# Fitting a minibinder to RimM

A loop phenylalanine marks the binding site on ribosome maturation factor RimM from Cereibacter sphaeroides, where its ring met a valine and a tryptophan of a 91-residue minibinder. All structures and binding outcomes described here were predicted by computer, not measured at the bench.

Target sequence: MTKTDRVCVGAIAGAFGVKGEVRLKSFCTEPTDIASYGPLSTEKGDRSFRVTLTRPVAGGLGARLSDVTTKEEADALRGVGLYVDRARLPSLGDDEFYHADLIGLEVRDTGGALLGRVHAVHNHGAGDILEIAGAVGREGLLLPFTRAVVPTVDLAAGRIVADPPEGLD

Starting binder: MPHYLPAPLIVRWPRGQGEERLGRPLTPEDMERLYAEIIARTREELAQVEADGRDDPEEYREDIEMIREVLRRLERKLARRRAARARREAQ

Folding the sequences together gives this model.
């Protein structure tokens, strides 16, 4: 399997109440979709949780996780990411990409020089930013994910082309 | 480790931003406006995450620091671009 076999769709934000209910942060476009994927795993894949939403709470969603029945157990899971198999993600339109499809792609300039690889995708308001881990000897980059800055995304070839108008700074 | 900030599961590669929206190549001033807009929205998101973490700061600490670092890098880039333009205009 590839290194992108799983995608983080949320995280456990801690206990809610005393009977093992947790607060979840959802990274889904529709927050309640986090419960629609079936069992979710940890980053290492060493645990799996069935998610049952209970109620909205401040800053997130209340949920019950399988095998989590005490406040202490729920608090021990604070910060743990929840992952779904990539194969369970729906197909997308031509202008859309799963986060997981972009991570790891080569990033090259228009002349073919290797700049680095996509390390992360950040959504900080007005649009998404690609964080590029630089190739050996190069600094990393933050690139607005727009067609002016990233004219080419080629998933089959495993690369994107970056062409920021102001240069690679 | 996953971060606490809500990142969309789907990222969009929008048509109609920049050159496509304007029907012309982007100028340096257009890029400054783009970065300024991204910075403004990132500050708003940082403020929201800081507010959400007020009652549980350790849970949000890594996300807050990550957003702050991204914001610092963007602000430095915009400041350098503005300073370079000001030097050209003073010639």
């Amino acid at each position: 399997m590839t290194k992108t076999d799983r995608v983080c769709v949320g995280a456990i934000a801690g206990a809610f109440g005393v009977k093992g209910e947790v607060r979840l942060k959802s990274f889904c476009t529709e927050p309640t979709d986090i419960a629609s994927y079936g069992p979710l795993s940890t980053e290492k894949g060493d645990r799996s949780f069935r998610v049952t939403l209970t109620r909205p709470v401040a800053g997130g969603l209340g949920a019950r996780l399988s095998d989590v029945t005490t406040k202490e157990e729920a608090d021990a899971l604070r910060g743990v990411g929840l992952y779904v198999d990539r194969a369970r993600l729906p197909s997308l339109g031509d202008d859309e990409f799963y986060h997981a499809d972009l991570i790891g792609l080569e990033v090259r300039d228009t002349g073919g020089a290797l700049l680095g690889r996509v390390h992360a995708v950040h959504n900080h308001g007005a649009g998404d930013i690609l964080e590029i881990a630089g190739a050996v000897g190069r600094e990393g980059l933050l690139l607005p994910f727009t067609r002016a800055v990233v004219p080419t995304v080629d998933l089959a070839a495993g690369r994107i082309v970056a062409d920021p108008p102001e240069g690679l700074d | 480790m996953p971060h606490y900030l809500p990142a969309p599961l789907i990222v969009r590669w929008p048509r109609g931003q920049g050159e496509e929206r304007l029907g012309r190549p982007l100028t340096p001033e257009d890029m400054e406006r783009l970065y300024a807009e991204i910075i403004a929205r990132t500050r708003e998101e940082l403020a929201q995450v800081e507010a959400d973490g007020r009652d549980d700061p350790e849970e949000y600490r890594e996300d807050i620091e990550m957003i702050r670092e991204v914001l610092r890098r963007l602000e430095r880039k915009l400041a350098r671009r503005r300073a370079a333009r000001a030097r050209r205009e003073a010639q």

That phenylalanine was RimM's Phe145, and its partners were the binder's Val11 and Trp13. A short binder strand paired with the target's backbone at Phe97, and two helices covered adjoining surface. This design was the first lead. Mutated residues always belong to the binder, and the partners they contact belong to RimM.

## 1. Positions 38, 52 and 55

With valine in place of Ile38, phenylalanine in place of Asp52 and glutamate in place of Asp55, the binder's predicted hold was essentially unchanged. Of these first-helix residues, only Ile38 had steadily touched RimM, at Ile129 and Pro144. The new contacts were too uncertain to interpret.

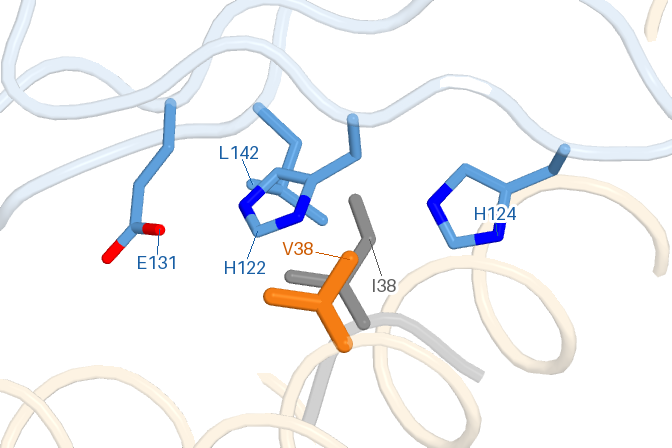
Valine (orange) in place of Ile38 (gray), with target His122, His124, Glu131 and Leu142 (blue). The close-ups each come from a single predicted structure, whose polar contacts are dashed; the text follows the consensus of the predictions, so the two can differ.

## 2. Positions 14 and 77

Introducing serine in place of Pro14 and arginine in place of Lys77 gave no real shift in predicted binding. Serine has the backbone NH that proline lacks, and this loop position now hydrogen-bonded to the backbone of Phe145 and Arg147. Position 77, in the second helix, switched its salt bridge from Glu166 to Glu131. The binder moved and lost packing against Phe97 and Pro144, perhaps cancelling any benefit.

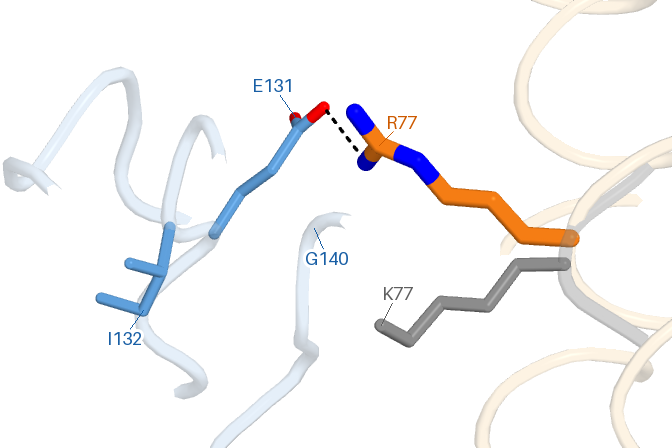
Arginine in place of Lys77, with target Glu131, Ile132 and Gly140.

## 3. Positions 15, 19 and 45

Given tyrosine in place of both Arg15 and Glu19, and glutamine in place of Glu45, computed binding stayed put. The loop tyrosines lay against Thr146, Arg147 and Ala148, while Gln45 still touched His124. Removing Arg15 relieved a like-charge approach to Arg147 but sacrificed a salt bridge to Asp95, possibly an even trade.

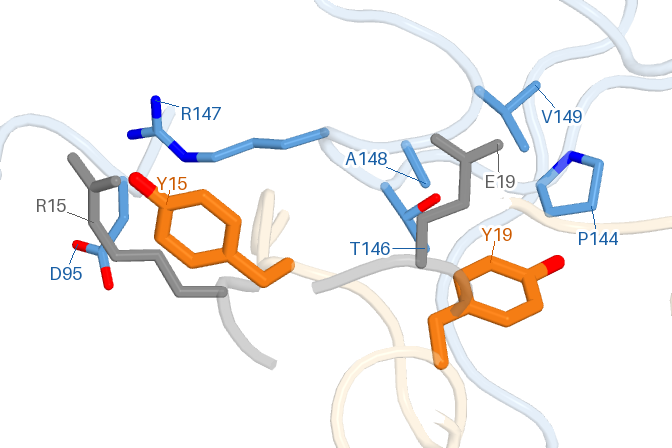
Tyrosines in place of Arg15 and Glu19, with target Asp95, Thr146, Arg147 and Ala148.

## 4. Positions 5, 7 and 26

Tryptophan in place of Leu5, tyrosine in place of Ala7 and phenylalanine in place of Leu26 amounted to a non-event for predicted binding. Among these loop residues, only Leu26 had had a steady partner, Pro165. The new rings could not be placed reliably.

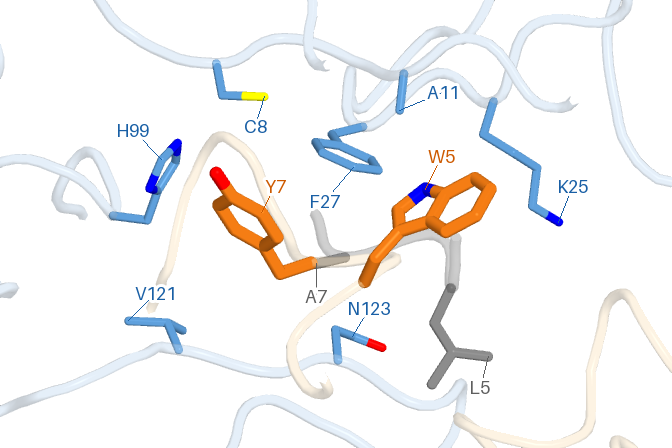
Tryptophan in place of Leu5 and tyrosine in place of Ala7, with target Lys25, Phe27 and His99.

## 5. Positions 11, 12 and 31

With leucine in place of Val11 and asparagine in place of both Arg12 and Met31, the modelled hold loosened. On the strand, Val11 had fitted among Phe97, Leu102, Val121 and Phe145, and Arg12 had paired with Glu96. Helical Met31 had touched Pro165. The new geometry was uncertain, but losing a strand-favoring valine, a charge pair or a nonpolar contact could each have hurt.

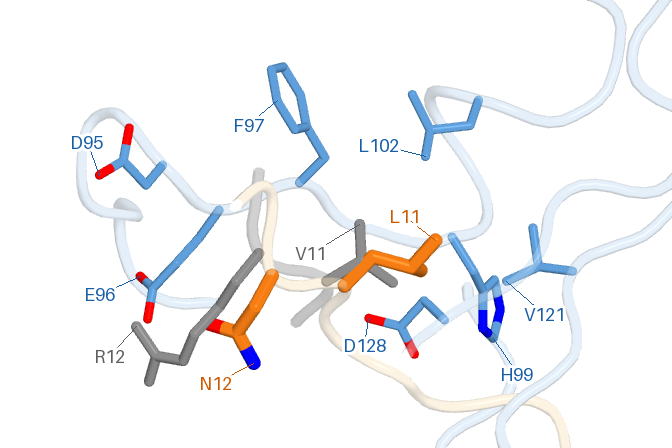
Leucine in place of Val11 and asparagine in place of Arg12, with target Glu96, Phe97 and Leu102.

## 6. Positions 20, 41 and 73

Introducing alanine in place of Glu20, tryptophan in place of Arg41 and tyrosine in place of Arg73 brought a decline in predicted binding. Glu20 had had no regular partner, whereas the helical arginines had rested on Ala126 and Leu142, respectively. Rigid rings may have fitted less easily than flexible chains, though no dependable structure showed this.

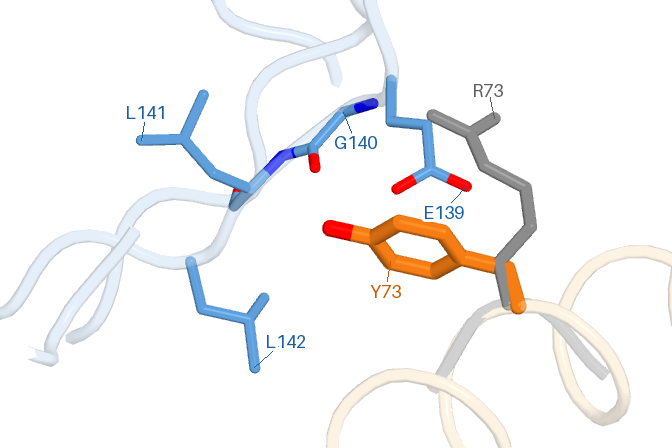
Tyrosine in place of Arg73, with target Glu139 through Leu142.

## 7. Positions 6 and 84

Given asparagine in place of Pro6 and arginine in place of Ala84, computed binding went up slightly, and this variant became the current lead. Neither original residue had engaged RimM steadily. Now loop residue Asn6 touched Cys8 and Phe27, while Arg84 reached from the second helix to form salt bridges with Glu166 and Asp169 in the target's acidic tail. Either mutation could have been responsible.

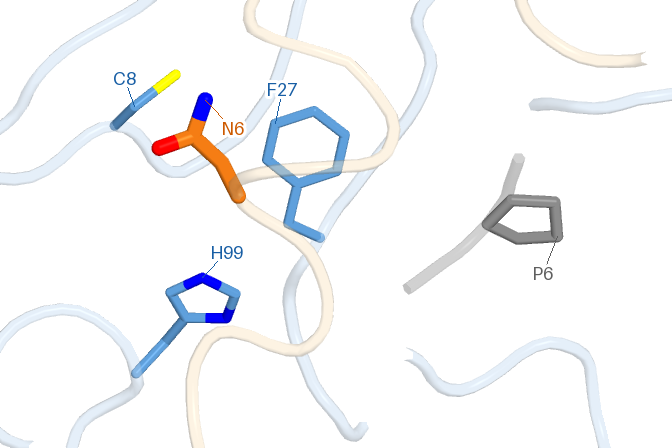
Asparagine in place of Pro6, with target Cys8, Phe27 and His99.

## 8. Positions 15, 74 and 80

Lysine in place of both Arg15 and Arg80, with tyrosine in place of Leu74, was neutral for predicted binding. Position 74, in the second helix, exchanged contact with Leu142 for a hydrogen bond to Glu131. The shorter lysines lost the arginines' salt bridges to Asp95 and Glu139, which may have offset it.

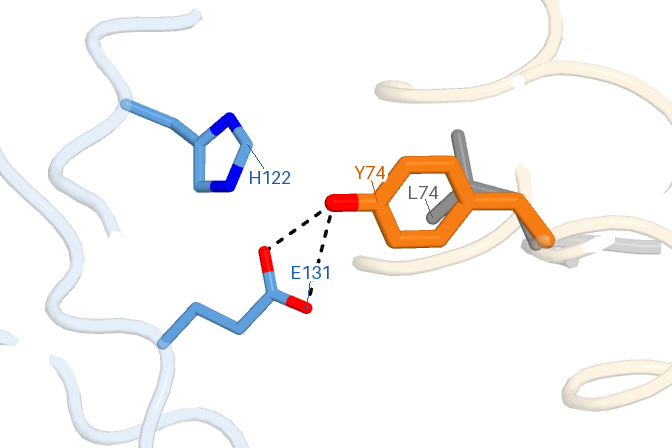
Tyrosine in place of Leu74, with target His122 and Glu131.

## 9. Positions 45 and 67

With asparagine in place of Glu45 and valine in place of Ile67, the predicted hold tightened, and both mutations were kept. These positions, one on each helix, touched His124 before and after. Smaller, neutral side chains may have accommodated its ring better. Elsewhere, binder Pro8 gained contact with Val121, and binder Tyr60 hydrogen-bonded to the backbone of Ala58.

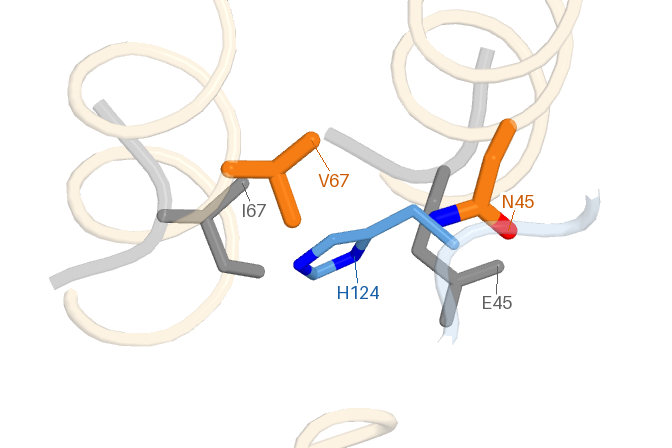
Asparagine in place of Glu45 and valine in place of Ile67, with target His124.

## 10. Positions 45 and 81

Introducing glutamate in place of Asn45 and phenylalanine in place of Arg81 produced a decline in modelled binding. The binder shifted, and position 45 lost His124. In the second helix, Phe81 leaned on Gly167 and Leu168 but could not supply arginine's hydrogen bond to the Pro165 backbone. Either loss might have mattered.

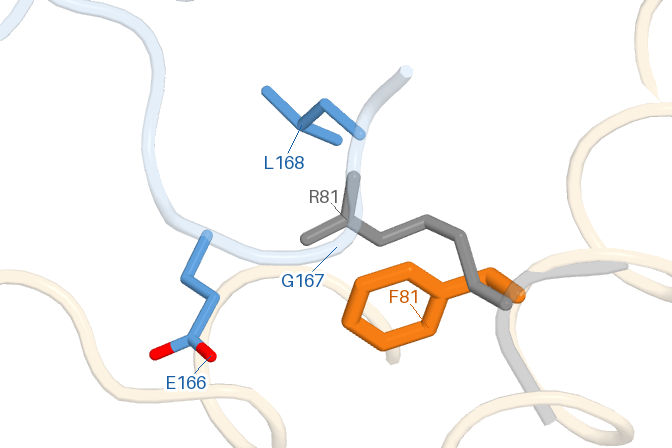
Phenylalanine in place of Arg81, with target Glu166, Gly167 and Leu168.

## 11. Positions 3 and 74

Given glutamine in place of His3 and valine in place of Leu74, predicted binding stayed about level. Position 3, previously unengaged in the N-terminal loop, found Ala120, while the shorter Val74 only grazed Leu142. Close contact with that leucine therefore seemed dispensable at position 74.

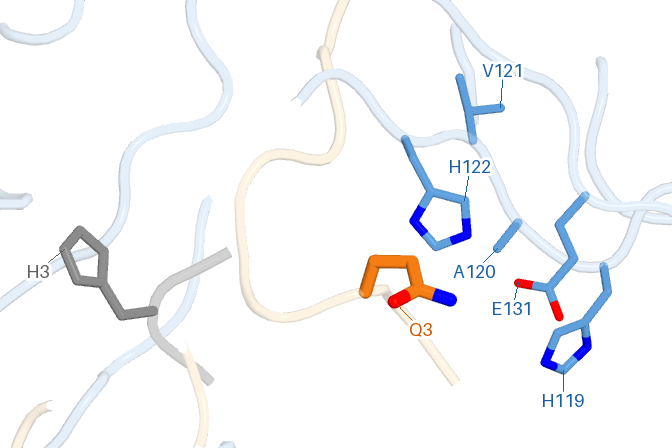
Glutamine in place of His3, with target His119 through His122.

## 12. Positions 14, 52 and 60

Serine in place of Pro14, with phenylalanine in place of both Asp52 and Tyr60, was a slight gain for predicted binding and became the current lead. Ser14 again bonded to the backbone of Phe145 and Arg147. Phe52 covered Ala58 and Gly59, a small-residue patch that aspartate had scarcely reached. In the second helix, Phe60 gave up tyrosine's hydrogen bond to Ala58 and settled against Arg23 and Gly59. Ser14 and Phe52 had each appeared in neutral variants, so the benefit may have depended on context or on Phe60.

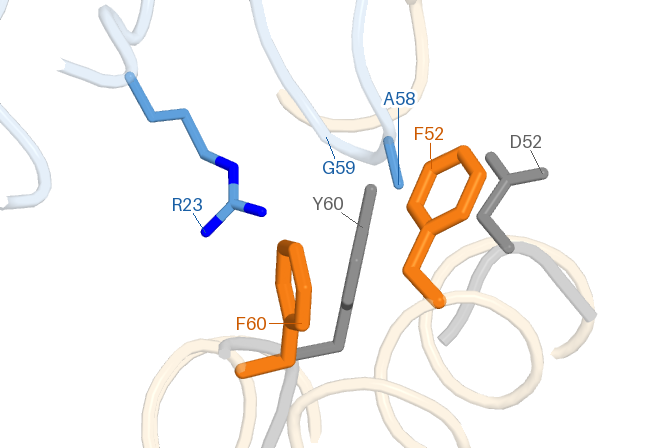
Phenylalanines in place of Asp52 and Tyr60, with target Arg23, Ala58 and Gly59.

## 13. Positions 3, 26 and 77

With tyrosine in place of both His3 and Leu26, and arginine in place of Lys77, the computed hold was much the same. Tyr3 met Gly59 and Tyr26 met Ala148 and Pro165, where the current lead had no lasting contacts. Arg77 extended lysine's backbone bonding from Leu168 to Gly167 and Asp169. Contacts lost elsewhere may have balanced these additions.

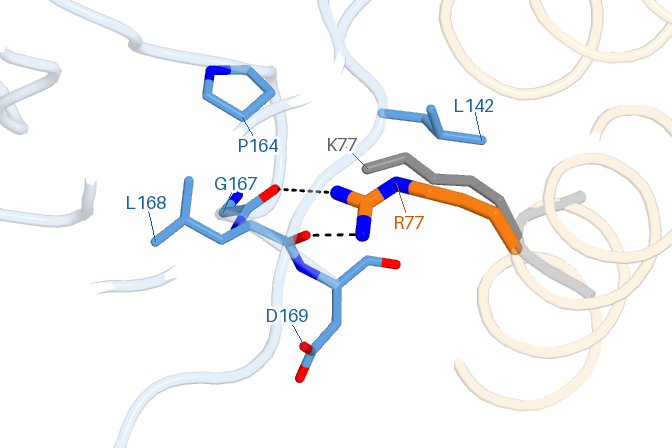
Arginine in place of Lys77, with target Gly167, Leu168 and Asp169.

## 14. Positions 5 and 77

Introducing alanine in place of Leu5 and arginine in place of Lys77 yielded no appreciable shift in predicted binding. Ala5 merely brushed Val121 and His122. Arg77 bonded to the backbone of Gly140 and Asp169 instead of Leu168, apparently an equivalent arrangement.

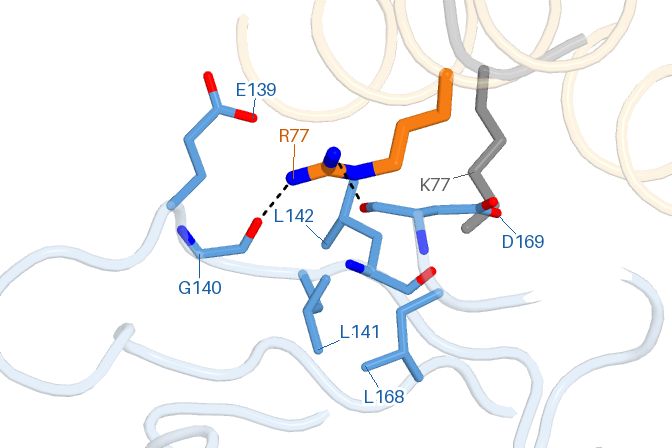
Arginine in place of Lys77, with target Gly140, Leu141 and Asp169.

## 15. Positions 1 and 14

Given threonine in place of Met1 and glutamine in place of Ser14, modelled binding stayed put. The first residue remained peripheral. Gln14 traded serine's backbone bonds for a hydrogen bond to Asp95, suggesting that this loop could attach in more than one way.

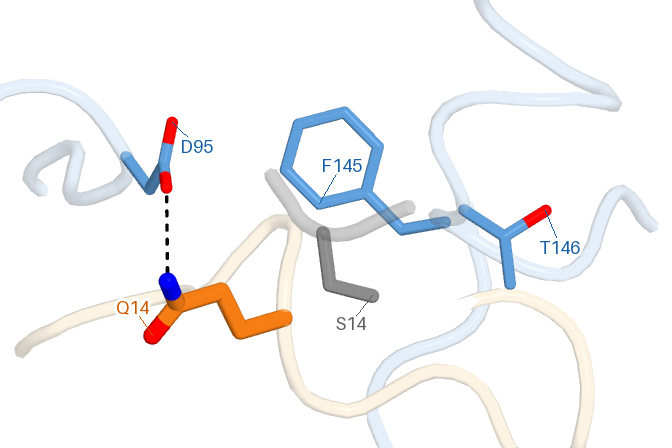
Glutamine in place of Ser14, with target Asp95, Phe145 and Thr146.

## 16. Positions 26, 59 and 77

Tyrosine in place of Leu26, alanine in place of Glu59 and arginine in place of Lys77 made a gain for predicted binding, and all were carried forward. Tyr26 again spanned Ala148 and Pro165, and Arg77 formed a salt bridge with Glu139. Ala59, in the second helix, surrendered salt bridges to Arg23 and Arg78. Because Tyr26 and Arg77 had been neutral alongside Tyr3 in variant 13, Ala59 may have contributed, although its contacts did not explain how.

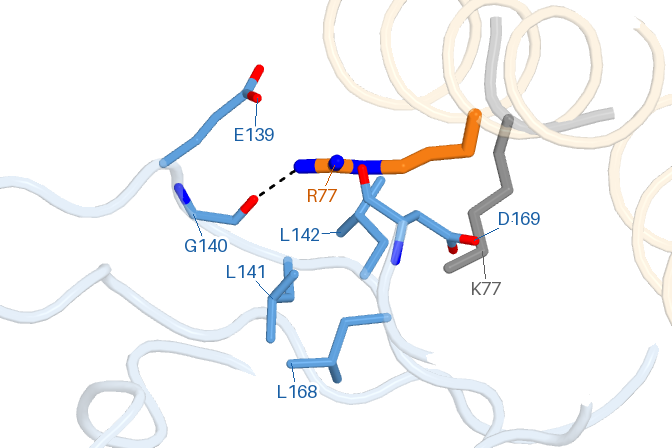
Arginine in place of Lys77, with target Glu139, Gly140, Leu141 and Asp169.

## 17. Positions 5, 14 and 35

With glutamine in place of Leu5, tyrosine in place of Ser14 and methionine in place of Tyr35, the predicted hold loosened greatly. Tyr35 had tied the first helix to Pro144 through packing, and to Asp169 and the Leu142 backbone through hydrogen bonds. Methionine kept none of these. Tyr14 touched Gly127 but lost the backbone bond to Arg147, and the binder shifted. These losses probably outweighed Gln5's new contacts with Phe27 and His99.

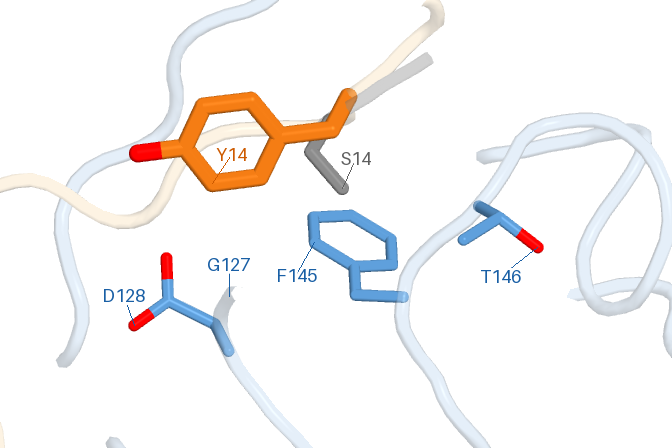
Tyrosine in place of Ser14, with target Gly127, Asp128, Phe145 and Thr146.

## What RimM wants from a binder

Variant 16 was the best design, with predicted binding far better than at the start, although confidence in its modelled interface was only moderate.

Final binder: MPHYLNAPLIVRWSRGQGEERLGRPYTPEDMERLYAEIIARTRENLAQVEAFGRDDPEAFREDIEMVREVLRRLERRLARRRARRARREAQ

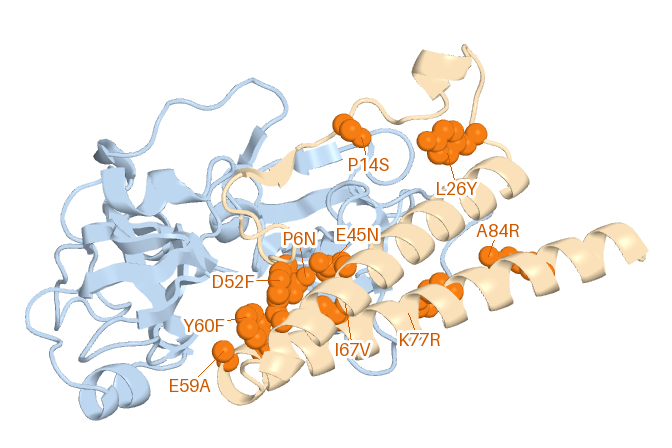
The final complex, with RimM pale blue, the binder pale orange and side chains that differ from the start as orange spheres.

The predictions favored keeping a nonpolar core from Leu9 to Val11, paired with the target's backbone, followed by Arg12 facing Glu96 and Trp13 lodged among Phe97, Phe145 and Pro151. Around it, they favored serine at 14, tyrosine at 26 and 35, compact neutral residues at 45 and 67 beside His124, and phenylalanines at 52 and 60 over Gly59. Arginines along the second helix complemented RimM's Glu131, Glu139, Glu166 and Asp169.

The predictions disfavored combinations that altered Val11, Arg12 and Met31, put aromatic rings in place of Arg41, Arg73 or Arg81, restored glutamate at 45, or removed Tyr35 while placing tyrosine at 14. Every variant carried more than one mutation, so these preferences remain inferences from groups of changes.